Interviewer: How does a nanobody grip a surface where asparagines, glutamines and charged side chains surround only a little exposed hydrocarbon?

Designer: Water already satisfies those polar groups, so a binder must offer equally good partners while covering the nonpolar spots. The target is a Ricin B lectin domain-containing protein from Flavobacteriaceae. Every structure and binding outcome here comes from prediction, not measurement.

Interviewer: The target sequence is: MKTTNLIIKAFNDTNYCWEAFPSTKNEEIAMNTYDPENQDQKWTIIDSKITINTKNQGAKVAESYPNNNRLETSNNHPNDVDQVFNFQHVKGQDSNVYFISCNTKNQGLLYVYGNSKNHQGIGLREYNHSDTELYWVIE

The starting nanobody is: QVQLAESGGGLVQPGGSLRLSCSASGGSSLPNYVGWYRQAPGKQRELVASIFVTGIVVTNYADSVKGRFTISRDNVEKRVYLEMNNLKPEDTAVYYCNAVDEFGNYWGQGTQVTVSS

Computed backbone of the complex, before any changes:
């Protein structure tokens, strides 16, 4: 898998991808329309962390917040398991289609989903192999 | 279809040890994710320890059990173990095994652990 300058697109609508919003109160990671010039949509995987060099807030990593049902950008904490993600190919799909999961500290294994109805929300839920909201096109 | 069976629960005195086992049958391999959960009467189920194997191995422990409990897996025997040392009355609960693979999310029926003098 490519590991730098990644665009993480929703499988259900590849016009939408992950974007960091590091200047907001919660620093939510959400989906937005793909823009190849937007630095806040370009991610890098280093040591199982999903890292980003944000335009206005510098280096951050993705972090799972299961109690709030969202991902946020955060400062890197080497021992924080909620900042460690796994990428697994979705069987029966193209080779660039993945599940993204986190073995969360307090809620166990959860998978990142993209809300296909509002095209904005990113959250965490239990595995379901048929749930295409769990599928991510990584380019 | 994976089926999970827990064993090794029982009555033990404070400060004692138990080893729980979770066996996976019906599949070709041990699922990549296995977690131990526990539920005491009147409380919500909580994660105790987990092991998740993909390209890397990620283990996780609840703060209340760190340093006392150890999770491990045996891919050949298709088992996951929870070694519980220095047991406390607060560890009294039904312990459940949970596993996830590409086909499903599976739960065992639970094993009782009772820590009492």

Numbering runs sequentially along each chain, without an antibody scheme. What does F103W/G104A do?

Designer: In the binder's CDR3, Phe103 grazes target Lys91 and His129, and Gly104 grazes target Tyr127. Predicted affinity decreases, and no reliable binding arrangement emerges. Both replacements add bulk, which may crowd the loop, but either could be responsible.

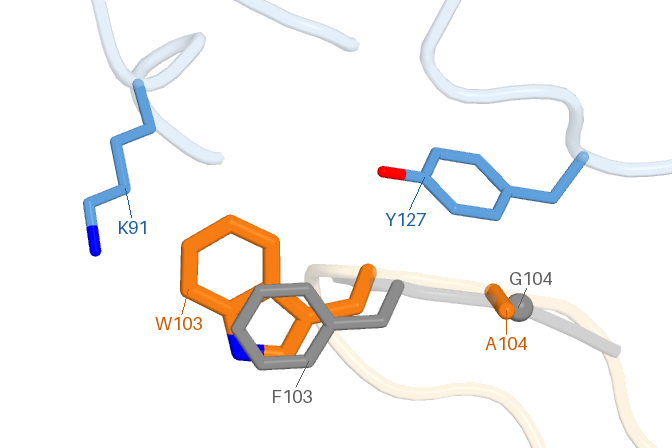
F103W/G104A near target Lys91 and Tyr127, with old side chains gray, new ones orange and target residues blue. Throughout, dashed lines are the polar contacts of just the one model drawn; the text follows the consensus of the predictions, so the two can differ.

Interviewer: And G104D alone?

Designer: This replaces the same glycine beside target Tyr127. The variant is a poorer predicted binder, with no dependable placement. The loop may need glycine's backbone freedom here.

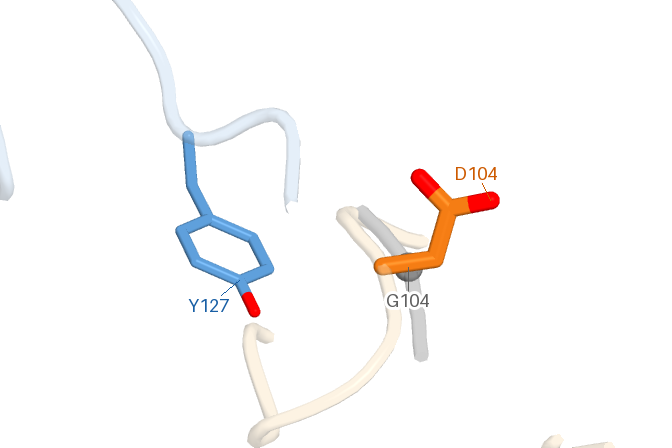
G104D beside target Tyr127.

Interviewer: What about V58G in CDR2?

Designer: Binder Val58 lightly brushes target Val84 and Asn103. Predicted affinity decreases, and the docking becomes uncertain. Such faint contacts explain little, though valine may stiffen the binder's strand in a way glycine cannot.

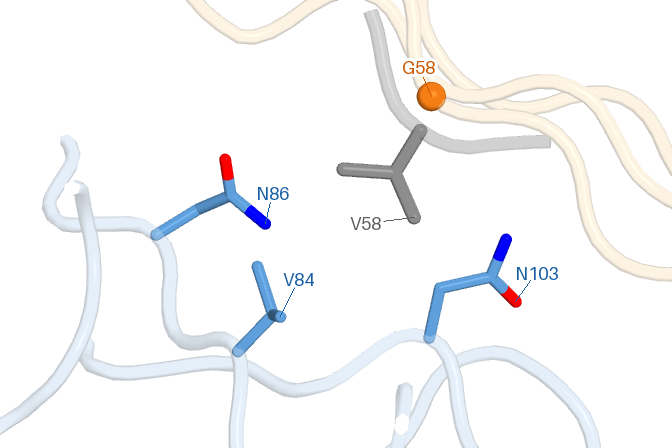
V58G laid onto the earlier design's pose, with target Val84, Asn86 and Asn103.

Interviewer: How does F52D/N105H fare?

Designer: Phe52 in CDR2 rests against target Asn86, Asn103 and Leu109, while Asn105 in CDR3 hydrogen-bonds to target Glu126. The pair makes a poorer predicted binder, without a convincing pose. Exchanging a well-covered ring for a charge is plausibly costly, but the histidine may contribute too.

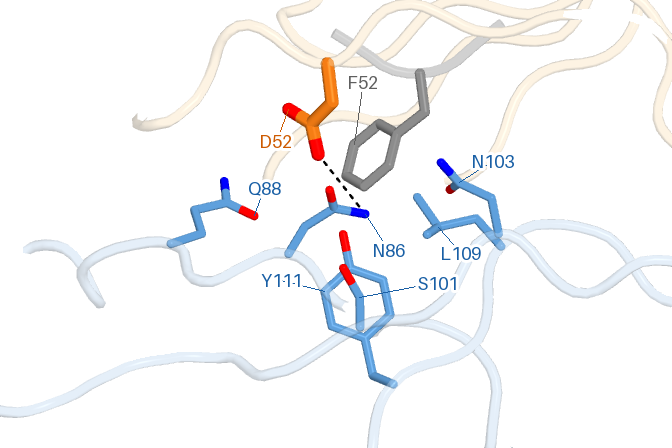
F52D among target Asn86, Gln88, Ser101, Asn103, Leu109 and Tyr111.

Interviewer: Y33F removes just a hydroxyl. What happens?

Designer: Tyr33 in CDR1 lies against target Asn103 and Leu109. With phenylalanine, predicted affinity decreases and the complex is no longer well defined. The hydroxyl may suit these partly polar surroundings, although no hydrogen bond from it is identified.

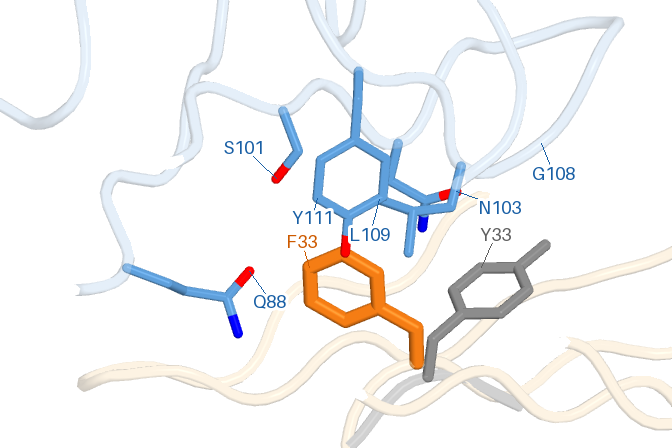
Y33F laid onto the earlier design's pose, with target Gln88, Ser101, Asn103, Gly108, Leu109 and Tyr111.

Interviewer: What does E102I do in CDR3?

Designer: Binder Glu102 hydrogen-bonds through its backbone to target Tyr127. Isoleucine gives a poorer predicted binder that finds no settled position. It has the same backbone groups, so the cause may be its branching or the lost charge near target Lys91.

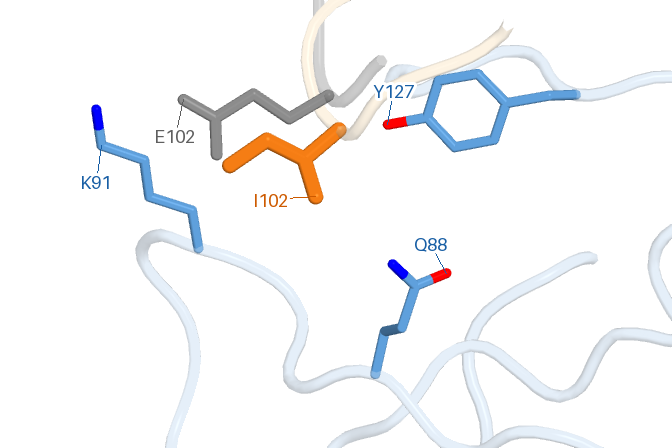
E102I near target Gln88, Lys91 and Tyr127.

Interviewer: And E102G?

Designer: That strips the side chain from the same partner of target Tyr127. Predicted affinity decreases here too, with no trustworthy pose. Since bulky and tiny replacements both lose, the missing acid is a plausible common cause.

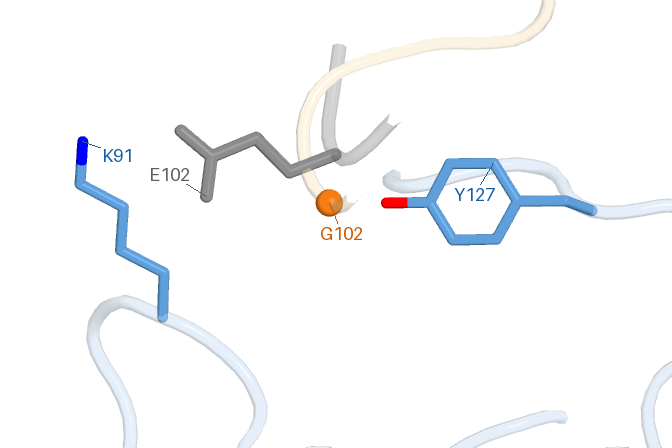
E102G near target Lys91 and Tyr127.

Interviewer: What about N105L?

Designer: It replaces the binder amide that bonds to target Glu126. The result is a poorer predicted binder whose placement is unclear. Leucine cannot make that bond, which may matter in this version of the interface.

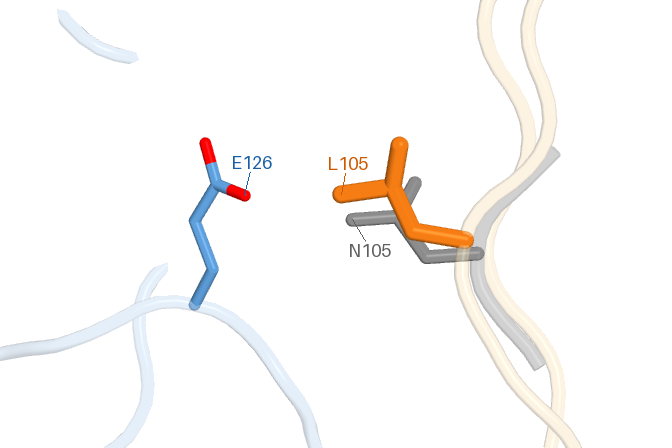
N105L laid onto the earlier design's pose, with target Glu126.

Interviewer: How does G55N/N105R compare with the starting design?

Designer: Gly55 in CDR2 has no consistent target contact, and binder Asn105 has its bond to target Glu126. Predicted affinity increases, making this the best design so far. Binder Arg105 lies against target Glu126, forms a salt bridge with it and hydrogen-bonds to the backbone of target Leu109. Binder Asn55 just reaches target Asn86. The charge pairing may help, but the two replacements' effects cannot be separated.

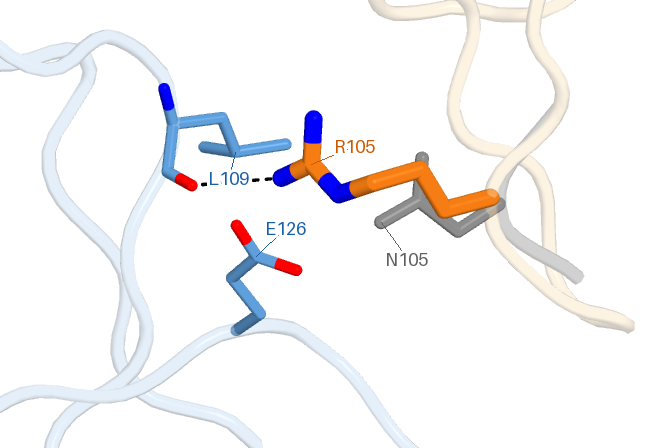
N105R with target Leu109 and Glu126.

Interviewer: From there, what does Y33F/R105A do?

Designer: Binder Tyr33 now covers target Asn103, Gly108 and Leu109, and binder Arg105 engages target Glu126 and Leu109. This is a far poorer predicted binder, lacking a credible pose. Y33F already loses on its own in the starting design, so the drop cannot simply be blamed on removing arginine.

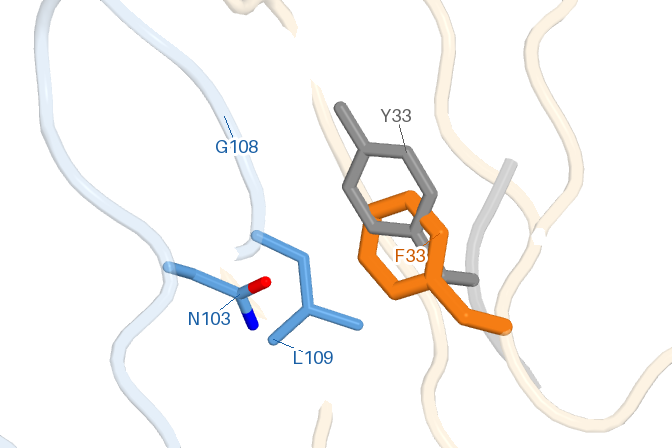
Y33F against target Asn103, Gly108 and Leu109.

Interviewer: And T54V/E102G?

Designer: Thr54 in CDR2 hydrogen-bonds to target Asn86 and presses against it and Gln88. Binder Glu102 now forms a salt bridge with target Lys91, alongside its backbone bond to target Tyr127. Predicted affinity decreases sharply, leaving the docking unresolved. E102G is unfavorable alone in the starting design, so valine's share is unknown.

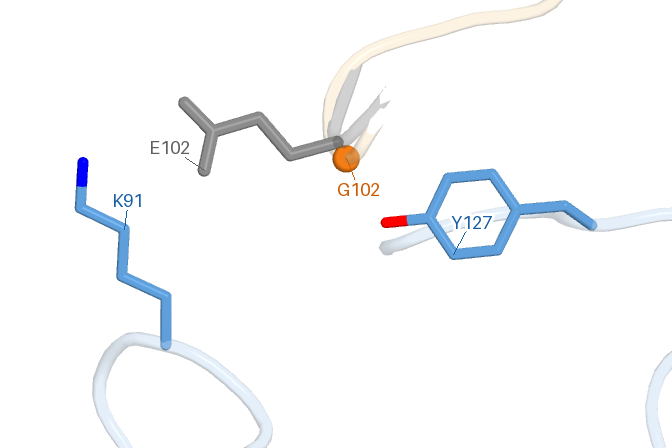
E102G laid onto the earlier design's pose, with target Lys91 and Tyr127.

Interviewer: What happens with T54G?

Designer: It removes the binder threonine that contacts target Asn86 and Gln88. The variant is a better predicted binder and becomes the best design so far. Gly54 only skims target Asn86, but neighboring binder Asn55 gains hydrogen bonds, from its own backbone to target Asn86 and to the backbone of target Phe87. Glycine probably gives the loop room or flexibility to seat that neighbor.

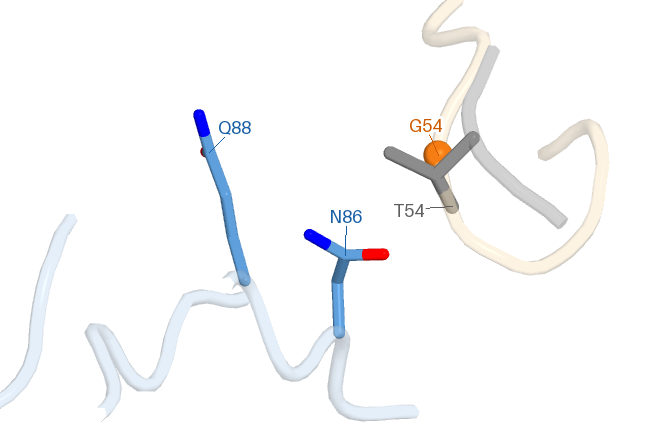
T54G near target Asn86 and Gln88.

Interviewer: What about G54I/F103I?

Designer: Binder Gly54 skims target Asn86, and binder Phe103 now brushes target Tyr127. There is a large decrease in predicted affinity, with no reliable arrangement. A branched side chain at position 54 might unseat binder Asn55, though the CDR3 replacement could also be responsible.

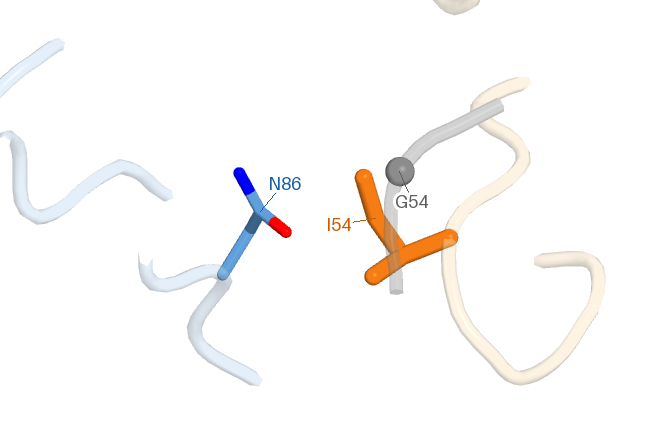
G54I beside target Asn86.

Interviewer: How does S50T fare?

Designer: Ser50 in CDR2 hydrogen-bonds to target Asn103. With threonine, predicted affinity increases, and this is now the best design so far. The bond persists, while binder Leu47 loses close contact with target Asn106, and binder Arg105 lies less snugly against target Glu126. The contacts don't explain the gain, but the added methyl may steady the hydroxyl.

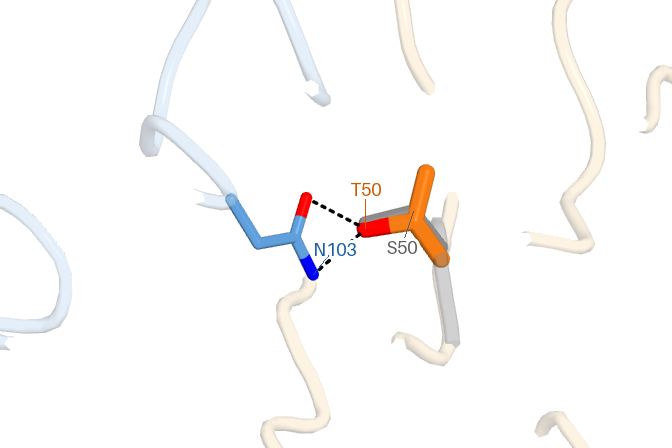
S50T with target Asn103.

Interviewer: And T59W/E102D?

Designer: Thr59 in CDR2 grazes target Val81, and binder Glu102 bonds to target Lys91 and Tyr127. Together the replacements give a better predicted binder, so both carry forward. Trp59 still only grazes target Val81. Asp102 keeps the charge but loses both bonds, lightly touching target Gln88, Lys91, Tyr127 and His129. Binder Tyr61 gains a backbone hydrogen bond to target Lys105, while binder Ile56 loses its fit against target Val84. The binder may settle slightly differently, but neither replacement can be credited alone.

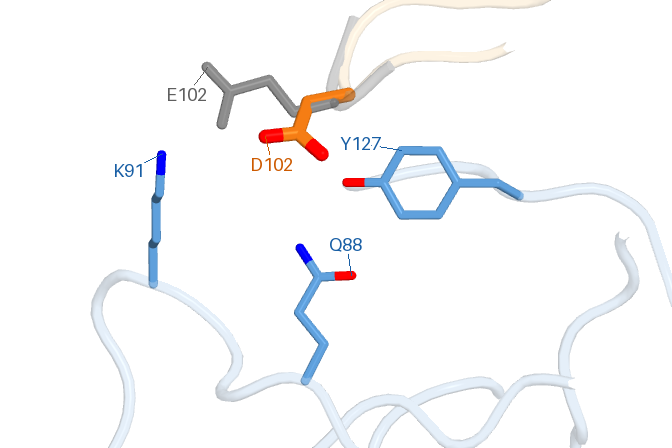
E102D near target Gln88, Lys91 and Tyr127.

Interviewer: What does Y33N do?

Designer: Binder Tyr33 sits against target Gly108 and Leu109. Asparagine makes a much poorer predicted binder, with no clear pose. Taken with the phenylalanine result, this suggests that the site wants both a ring and a polar tip.

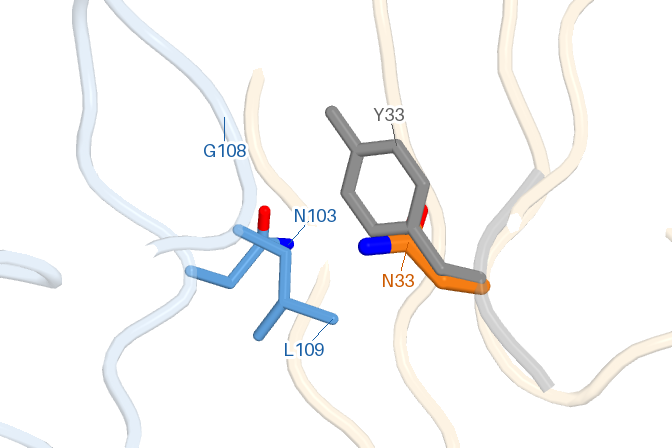
Y33N near target Asn103, Gly108 and Leu109.

Interviewer: What about R105V?

Designer: Binder Arg105 holds the salt bridge to target Glu126. Predicted affinity is essentially unchanged, so the best design so far keeps arginine. Val105 merely brushes target Tyr127, but binder Ile56 regains contact with target Val84, and binder Val100 settles against target Tyr127. Those contacts may offset the lost bridge, which appears dispensable in this design.

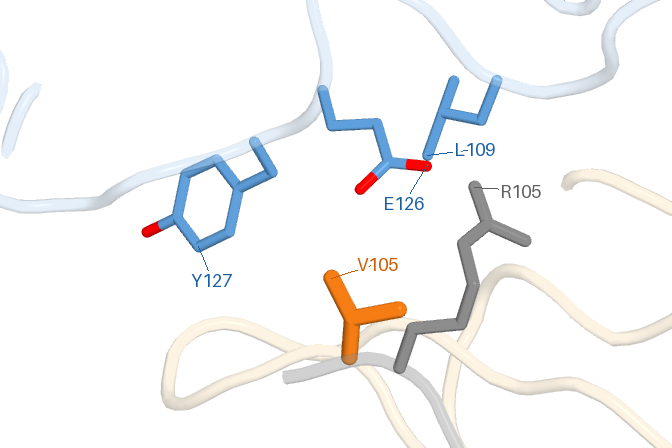
R105V near target Leu109, Glu126 and Tyr127.

Interviewer: Which design comes out best overall?

Designer: The one carrying S50T/T54G/G55N/T59W/E102D/N105R. It is a far better predicted binder than the start, with a confidently modelled interface.

Its sequence is: QVQLAESGGGLVQPGGSLRLSCSASGGSSLPNYVGWYRQAPGKQRELVATIFVGNIVVWNYADSVKGRFTISRDNVEKRVYLEMNNLKPEDTAVYYCNAVDDFGRYWGQGTQVTVSS

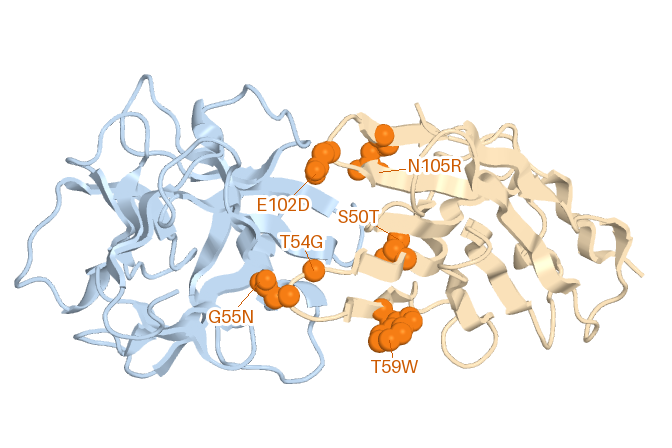
The whole final complex, with the target pale blue, the binder pale orange and side chains that differ from the start as orange spheres.

Interviewer: So what does this target want from a binder?

Designer: The predictions favor covering target Leu109 with the binder's Tyr33, Phe52 and Val100, then surrounding that patch with hydrogen bonds. Binder Thr50 and the backbone of Val58 engage target Asn103. Binder Gly54 appears to let Asn55 bond to target Asn86 and the Phe87 backbone. Binder Asn60, Tyr61 and Asp63 hold the target loop around Lys105, though they are never varied.

In CDR3, the predictions favor glycine at 104 and an acid at 102, even without a salt bridge. Position 105 is more flexible: arginine pairs with target Glu126, but valine does about as well in the improved design, whereas leucine loses in the starting one. Avoid removing the ring or hydroxyl of binder Tyr33, or reducing binder Val58 to glycine. Branched hydrophobic residues at binder position 54 and replacements of binder Phe52 or Phe103 also look risky, although that evidence comes only from paired changes.